# Tuning a nanobody against a Microscilla STAS/SEC14 domain-containing protein

The target, a STAS/SEC14 domain-containing protein from Microscilla, is represented by this sequence: METLRSTPFIITYLDAVNKLLVDVWQEGSQGMNPENFKTTLTQWKQLVIENAVTAALIDARQMKFMIDPDLQEWSGVHVAAPAAEAGLRKMATLLPTSIFEKVSVQQTINEHPDRVQLKRQYFDSENEAKQWLLG

The starting binder is a nanobody of 120 residues: QVQLQESGGGLVQPGGSLRLSCAASGSISSLLGIGWYRQAPGKQREQVATIIILGLINYADSVKGRFTISRDNAKNTVYLQMNSLKPEDTAVYYCNALESVSRRDTYDSWGQGTQVTVSS

Modelled complex:
């Protein structure tokens, strides 16, 4: 895999053969604010588009920035939706087992024609996430 | 390790409202999750509303549309606004926080609980 970016907040890798983008959130994300979070996700969207990515693996197991509702809404509109329009089909997010066990992380998939193709799932196993993404 | 203190419980008539507060001893913006659980007499403790690290909010089906979880990071406080209360909402309500200690290790913290009683 090729490293596309590396910041204190996140490292992004490309598996060009599988059209897979892999993001590993870092503990340095504790130092984020809403503005650099938006910049980070805008750059992510651009990487999805530029590299014709169809699958994404988000490793949030070391992430230390809890997103508020305003940022979550912003991310859906300005990042996830355009990425889906550009060809992104599956997103898997890795969470620590303790969070996965405590809450249902499954989200209702939007059935709107422009975004019906994007599927999201949460995992606590990297191997299971990759099987789902590439299977 | 974060310490949690709930407040805001009490006696209320059906259809009424209460707002619970959970004050944390440290930053809540770095937590993996924070939220509310409840335990009614003779029942197991159940999840009511949780905010997790990715900004996802999960509500129990029985409270959707009536309860709202929110937070104030500056005050390190999480709130549960409970509207249209029913006798079935009677329980001890607990705040729970999950924090990352290391890559693999996590720690659960629980408050002492606050009683909510809904009775006609």
């Amino acid at each position: 895999m090729e490293t596309l970016r590396s910041t204190p907040f996140i490292i992004t890798y490309l598996d060009a053969v599988n059209k897979l983008l892999v993001d590993v959130w870092q503990e340095g994300s504790q130092g984020m604010n809403p503005e650099n979070f938006k910049t980070t996700l805008t750059q992510w969207k651009q990487l999805v588009i530029e590299n014709a990515v169809t699958a994404a693996l988000i490793d949030a197991r070391q992430m230390k920035f809890m997103i508020d509702p305003d940022l979550q809404e912003w991310s859906g509109v300005h990042v996830a939706a355009p990425a889906a329009e550009a060809g992104l089909r599956k997103m898997a997010t890795l969470l620590p087992t303790s969070i996965f066990e405590k809450v249902s992380v499954q989200q209702t998939i939007n059935e709107h024609p422009d975004r019906v193709q994007l599927k999201r799932q949460y995992f606590d196993s990297e191997n299971e996430a990759k099987q789902w993404l590439l299977g | 390790q974060v310490q949690l203190q709930e407040s805001g419980g009490g006696l209320v008539q059906p259809g009424g409202s209460l707002r619970l507060s959970c004050a944390a001893s440290g930053s809540i913006s770095s937590l993996l999750g924070i939220g509310w659980y409840r335990q009614a007499p003779g029942k197991q403790r159940e999840q009511v509303a949780t905010i997790i690290i990715l900004g996802l909010i999960n509500y129990a089906d029985s409270v959707k549309g009536r309860f709202t979880i929110s937070r104030d990071n500056a005050k390190n406080t999480v709130y549960l606004q409970m509207n249209s209360l029913k006798p079935e909402d009677t329980a001890v309500y607990y705040c729970n926080a999950l924090e990352s200690v290391s890559r693999r290790d996590t720690y659960d913290s629980w408050g002492q609980g606050t009683q909510v009683t809904v009775s006609s």

The site has two main parts. A target loop containing Met63, Met66 and Ile67 forms backbone hydrogen bonds with binder Ser29 and Ile53. Nearby, target Leu95, Ile99, Val103 and Tyr122 offer a largely hydrophobic surface to the binder's second complementarity-determining region (CDR2), while target Ser98 and Lys102 supply polar partners for CDR3. Numbering is sequential along each chain and follows no antibody scheme.

All structures and binding effects described here are computed, not measured. Each candidate is made by replacing binder residues in the incumbent, the best design so far, and is judged against it.

1. The first candidate changes serine 100 to glutamine in CDR3, where the serine only grazes target Lys64. Predicted binding after the replacement is probably reduced, and the starting design remains the incumbent. Gln100 hydrogen-bonds to the backbone of target Arg61 and, through its own backbone, to Lys64. However, binder Ile53 loses contact with target Phe65, which may offset the new bonds.

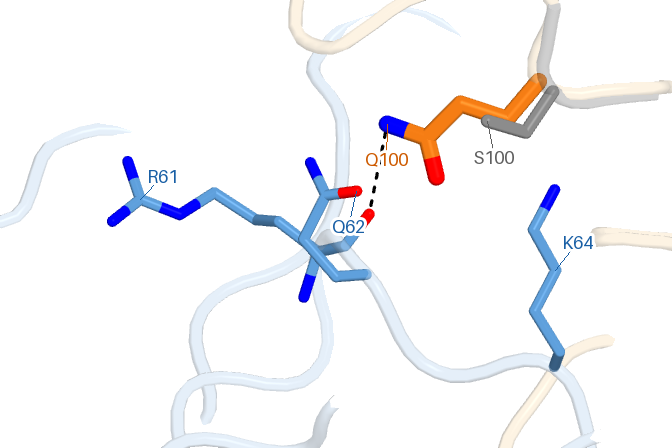
Serine 100 (gray) to glutamine (orange), with target Arg61, Gln62 and Lys64 in blue. Each close-up shows one of several predicted models, with close polar atoms joined by dashes; the description keeps to bonds found in a majority of the models.

2. Isoleucine 52 to alanine shortens a CDR2 side chain that rests on target Ile99 and Val103. For modelled binding, the replacement is of little consequence, and isoleucine stays. Alanine still reaches Ile99, and binder Asn58 gains a hydrogen bond to the backbone of target Lys102, perhaps compensating for the lost Val103 contact.

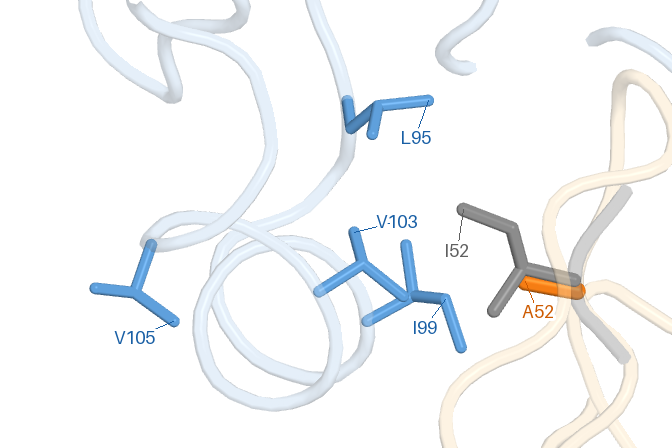
Isoleucine 52 to alanine, with target Leu95, Ile99, Val103 and Val105.

3. Leucine 54 to tyrosine and leucine 56 to tyrosine come together in CDR2. Leu54 lies against target Met63, Thr93 and Leu95, and Leu56 against target Tyr122. Compared with the incumbent, this candidate shows a large loss of predicted affinity and is discarded. It cannot be placed reliably on the target. Two aromatic rings may be too bulky here, though neither can be blamed individually.

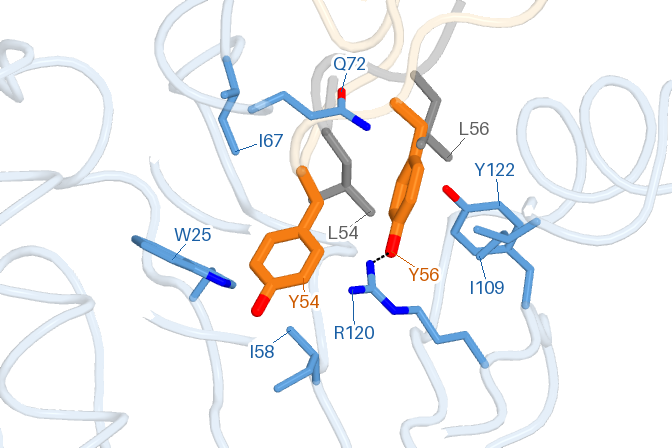
Leucines 54 and 56 to tyrosine, with target residues including Ile67, Gln72 and Tyr122.

4. Leucine 54 to isoleucine moves the branch point of the side chain touching target Met63, Thr93 and Leu95. Predicted affinity goes up, and this candidate becomes the incumbent. Ile54 sits against Leu95 and Tyr122. Elsewhere, binder Ile34 meets target Met66, and binder Asn58 hydrogen-bonds to the backbone of target Ser104. Since size and hydrophobicity hardly change, shape is the likely explanation.

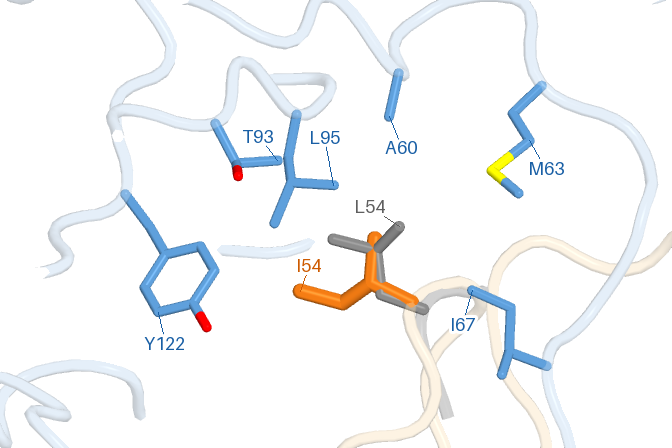
Leucine 54 to isoleucine, with target Met63, Thr93, Leu95 and Tyr122.

5. Glycine 33 to glutamate adds a charged side chain in CDR1, where glycine makes only faint contact with target Met66. The replacement is expected to lower affinity sharply and is dropped. No dependable binding arrangement emerges, so contacts cannot explain the result. One possibility is the cost of burying a carboxylate near hydrophobic target residues.

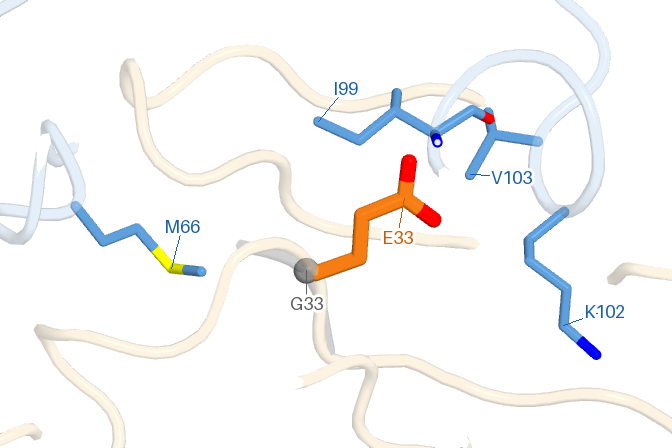
Glycine 33 to glutamate, superimposed on the incumbent's pose, with target Met66, Ile99, Lys102 and Val103.

6. This candidate combines isoleucine 54 to leucine with arginine 103 to glycine. Ile54 touches target Leu95 and Tyr122, while Arg103, in CDR3, forms a salt bridge with target Asp59 and lies against Gln62 and the like-charged Arg61. Computed binding is greatly reduced, and the incumbent stands. Leu54 turns to target Met63, and Gly103 scarcely reaches the target. Undoing the isoleucine and removing the salt bridge may both contribute.

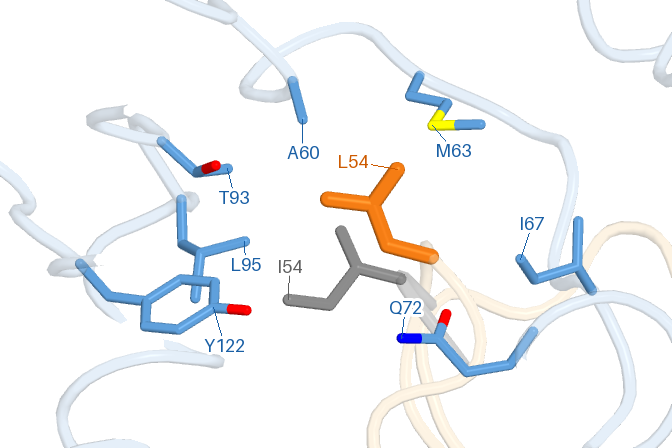
Isoleucine 54 to leucine, with target Met63, Leu95 and Tyr122.

7. Isoleucine 34 to tryptophan enlarges a CDR1 residue in contact with target Met66. For predicted binding, the replacement is very harmful, and it is rejected. Tryptophan keeps the contact, but binder Ile53 loses Met66, and two framework interactions disappear: the hydrogen bond from binder Tyr37 to the backbone of target Lys102, and the salt bridge from binder Arg71 to target Asp68. The large ring may displace its neighbours.

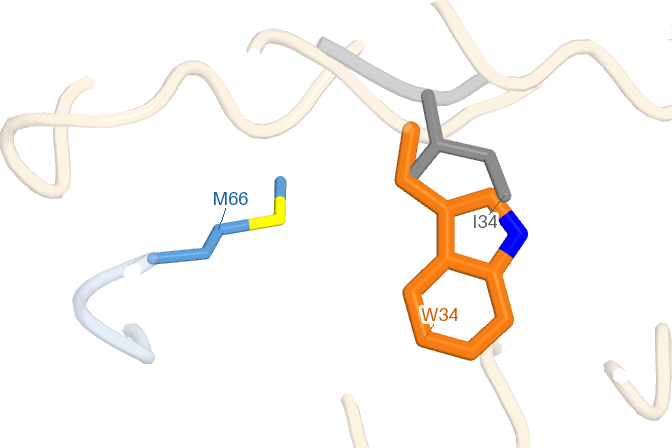
Isoleucine 34 to tryptophan, with target Met66.

8. Isoleucine 34 to phenylalanine is paired with leucine 56 to isoleucine. The old residues touch target Met66 and Tyr122, respectively. Against the incumbent, the candidate shows a large loss of modelled affinity and is set aside. Both contacts persist, and Ile56 adds target Leu95 and Val103, but the binder shifts and its Ser29 and Tyr37 lose their hydrogen bonds to the target backbone. Crowding at position 34 would agree with the tryptophan result, although this pair does not isolate it.

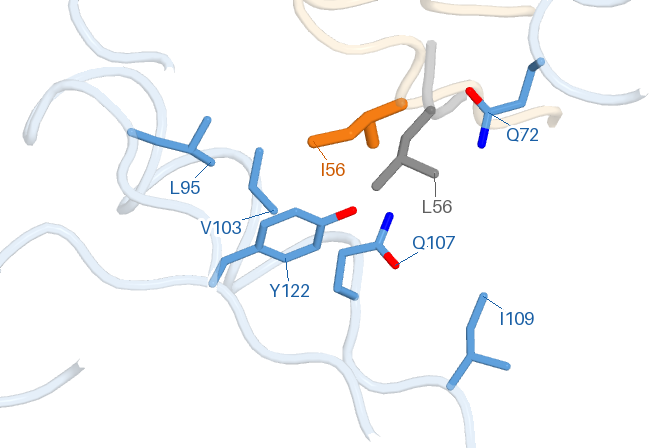
Leucine 56 to isoleucine, with target Leu95, Val103 and Tyr122.

9. Glycine 55 to arginine alters a CDR2 position that just brushes target Ile67 and Gln72. Predicted affinity goes down, so glycine stays. Arg55 lies near the equally positive target Arg120, and binder Ile53 loses its backbone hydrogen bond to Ile67 and its packing against target Lys64 and Met66. Charge repulsion and a disturbed loop are both plausible causes.

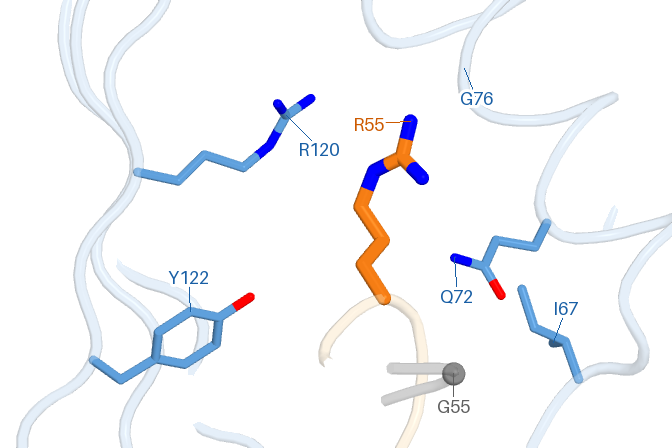
Glycine 55 to arginine, with target Ile67, Gln72 and Arg120.

10. Aspartate 108 to glycine changes a CDR3 residue that leans on target Lys102 and forms a salt bridge with it. The replacement is expected to lower affinity greatly and is not kept. Glycine has no stable target contact, and binder Tyr37 and Asn58 lose their hydrogen bonds to the target backbone. A partner for Lys102 appears to steady this side of the interface.

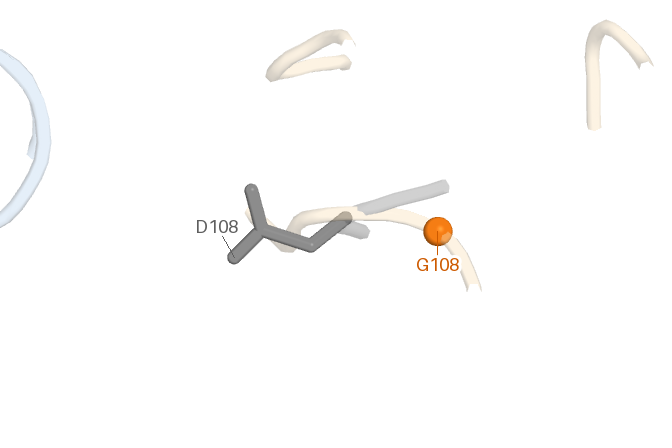
Aspartate 108 to glycine, with the earlier binder laid onto the new pose and no target residue close enough to draw.

11. Glycine 33 to leucine puts a hydrophobic side chain where glycine only skims target Met66. Predicted binding is improved, and the new incumbent carries Leu33 alongside Ile54. Leucine rests against target Lys102, although binder Asn58 gives up its bond to target Ser104. The hydrocarbon stem of a lysine can serve as a packing surface, which may explain why leucine suits a position where glutamate does not.

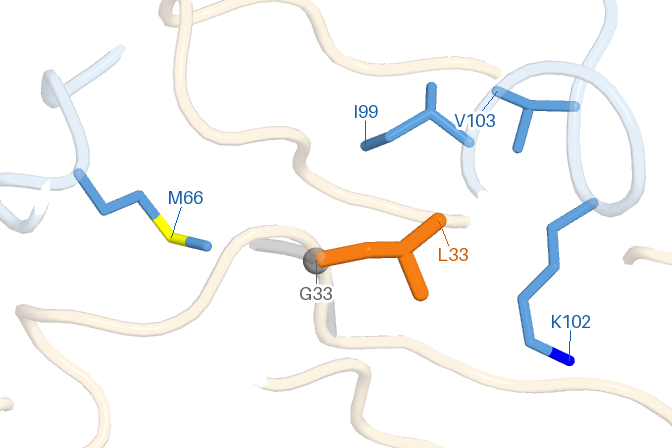
Glycine 33 to leucine, with target Met66, Ile99, Lys102 and Val103.

12. Aspartate 108 to serine substitutes a neutral, polar group for the salt-bridge partner of target Lys102. For computed binding, the replacement makes little difference, and aspartate stays. Serine hydrogen-bonds to the lysine, while binder Leu56 moves from target Tyr122 to Thr108 and His112. A hydrogen bond, which glycine has no side chain to offer, may be sufficient here, at least with Leu33 present.

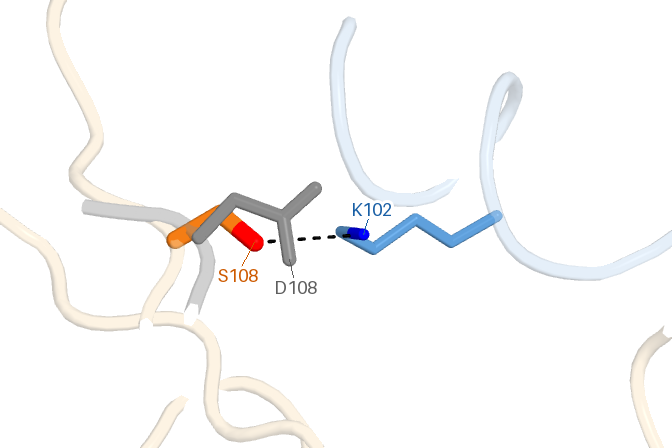
Aspartate 108 to serine, with target Lys102.

13. Arginine 103 to serine and aspartate 108 to leucine replace the CDR3 residues that form salt bridges with target Asp59 and Lys102, respectively. Relative to the incumbent, the candidate shows a loss of predicted affinity and is discarded. Ser103 hardly meets target Gln62. Leu108 lies against Lys102 but cannot hydrogen-bond through its side chain, and binder Asn96 loses its own bond to that lysine. Lost polar contacts at either position could be responsible.

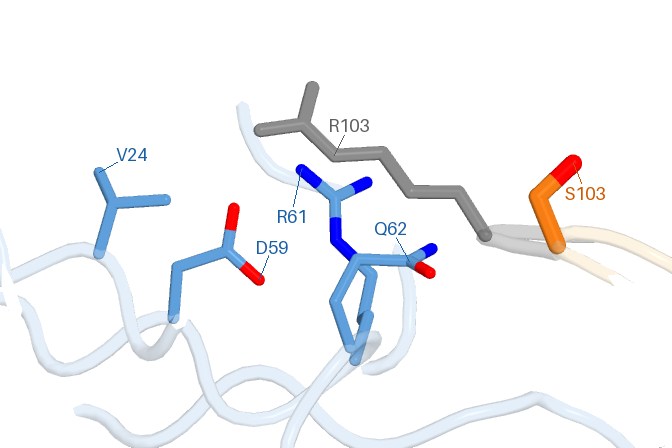
Arginine 103 to serine, with target Asp59, Arg61 and Gln62.

14. Asparagine 58 to valine in CDR2 accompanies threonine 106 to glutamate in CDR3. Asn58 now only grazes target Val103 and Ser104, while Thr106 touches and hydrogen-bonds to target Ser98. Predicted affinity goes up, and both replacements enter the incumbent. Val58 remains peripheral, and Glu106 keeps the bond to Ser98. Binder Leu33, Gln47 and Ile51 gain contacts with target Ile99, Val103 and Pro69, respectively, while binder Ser30 and Leu32 lose some packing. The benefit may come from this resettling, but neither replacement can be credited alone.

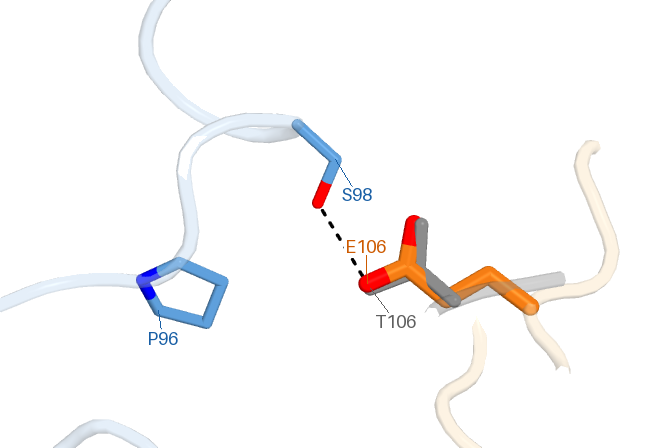
Threonine 106 to glutamate, with target Pro96 and Ser98.

15. Leucine 33 to isoleucine is combined with glycine 55 to serine. Leu33 contacts target Ile99 and Lys102, while Gly55 lightly touches target Ile67, Asp68, Pro69 and Gln72. The pair is expected to lower affinity substantially and is dropped. Ile33 adds target Val103, and Ser55 makes hydrogen bonds with Ile67 and Gln72, but binder Gln47 leaves Val103 and binder Arg71 loses its salt bridge to Asp68. These contacts do not readily explain so large a decline.

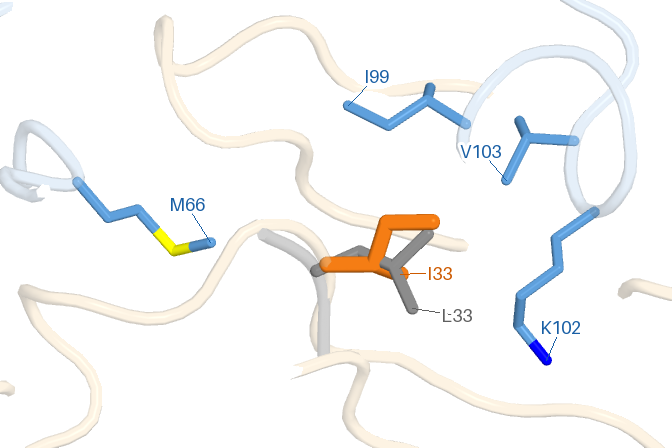
Leucine 33 to isoleucine, with target Met66, Ile99, Lys102 and Val103.

16. Leucine 31 to methionine changes a CDR1 residue in marginal contact with target Met66. Modelled binding is essentially unchanged, and leucine stays. Methionine makes the same faint contact, suggesting that neither side chain contributes much to the interface.

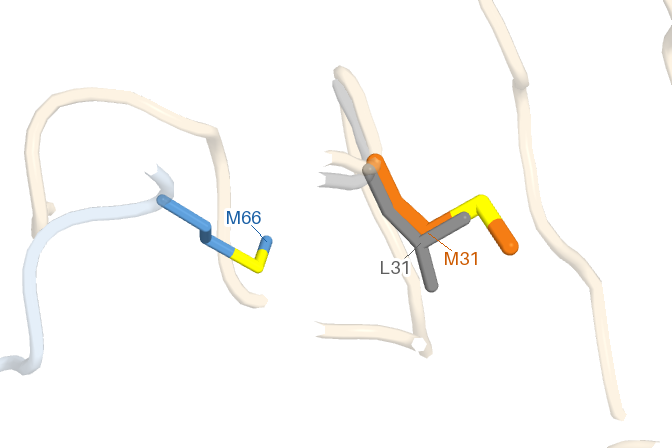
Leucine 31 to methionine, with target Met66.

17. Leucine 33 to glycine and isoleucine 54 to leucine restore two starting residues. Leu33 sits against target Ile99 and Lys102, and Ile54 against target Leu95 and Tyr122. For predicted binding, the pair is very harmful, and the incumbent stands. Gly33 merely brushes target Met66, Leu54 meets target Met63, and binder Ile53 moves off target Met63 and Phe65. The result agrees with the separate gains from Leu33 and Ile54, suggesting that their packing still matters.

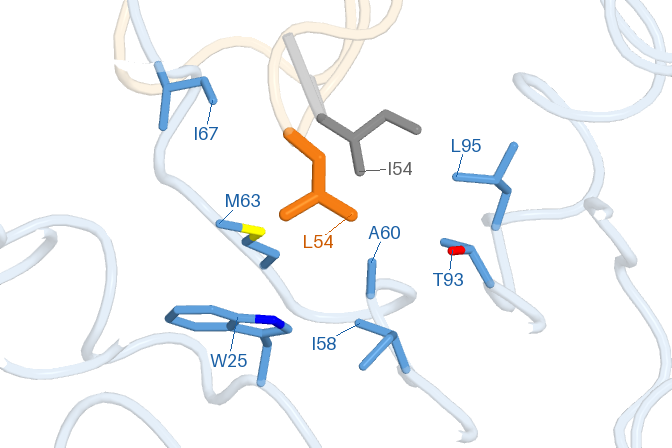
Isoleucine 54 to leucine, with target Met63, Ile67, Thr93 and Leu95.

18. Serine 30 to alanine removes a hydroxyl from a CDR1 residue that now only skims target Gln30, Lys64 and Met66. Compared with the incumbent, the candidate shows about the same predicted affinity, and serine stays. Alanine remains in light contact with Lys64 and Met66, so the hydroxyl seems dispensable.

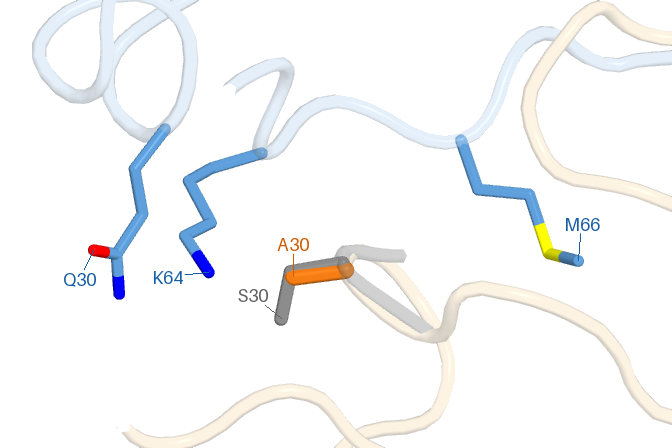
Serine 30 to alanine, with target Gln30, Lys64 and Met66.

The best design overall is candidate 14, which carries glycine 33 to leucine, leucine 54 to isoleucine, asparagine 58 to valine and threonine 106 to glutamate. It is predicted to bind far better than the starting nanobody, and its interface is modelled with confidence.

Its sequence is: QVQLQESGGGLVQPGGSLRLSCAASGSISSLLLIGWYRQAPGKQREQVATIIIIGLIVYADSVKGRFTISRDNAKNTVYLQMNSLKPEDTAVYYCNALESVSRRDEYDSWGQGTQVTVSS

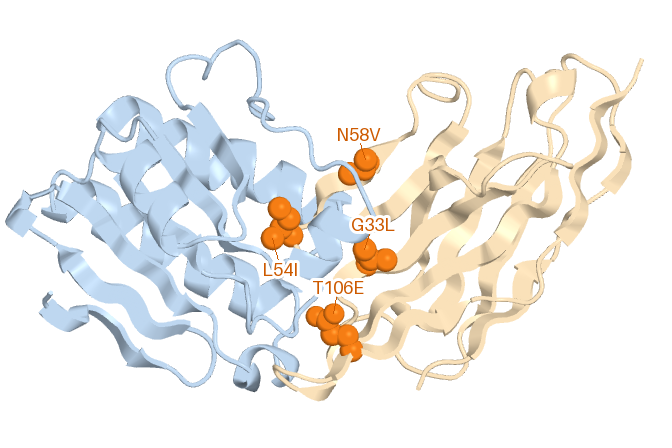
The final complex, with the target in pale blue, the binder in pale orange and the side chains that differ from the start as orange spheres.

The predictions favor a binder that meets this target's hydrophobic surface with aliphatic side chains of the appropriate shape. The clearest cases are binder Ile54, against target Leu95 and Tyr122, and binder Leu33, against target Ile99 and Lys102. Binder Val58 and Glu106 are favored as a pair. Along the target's Met66 loop, the modelled interface rests on backbone hydrogen bonds from binder Ser29 and Ile53, packing from binder Ile34, Ile51 and Ile53, and the salt bridge between binder Arg71 and target Asp68.

The predictions also favor polar partners for target Lys102: binder Tyr37, Asn96 and either aspartate or serine at position 108. Binder positions 30, 31 and 52 tolerate the replacements tried. The changes to avoid are glutamate at 33, tryptophan at 34, arginine at 55 and glycine at 108. Phenylalanine at 34, tyrosines at 54 and 56, isoleucine at 33, serine at 55 and removal of Arg103 also merit caution, although each appears only in a paired replacement.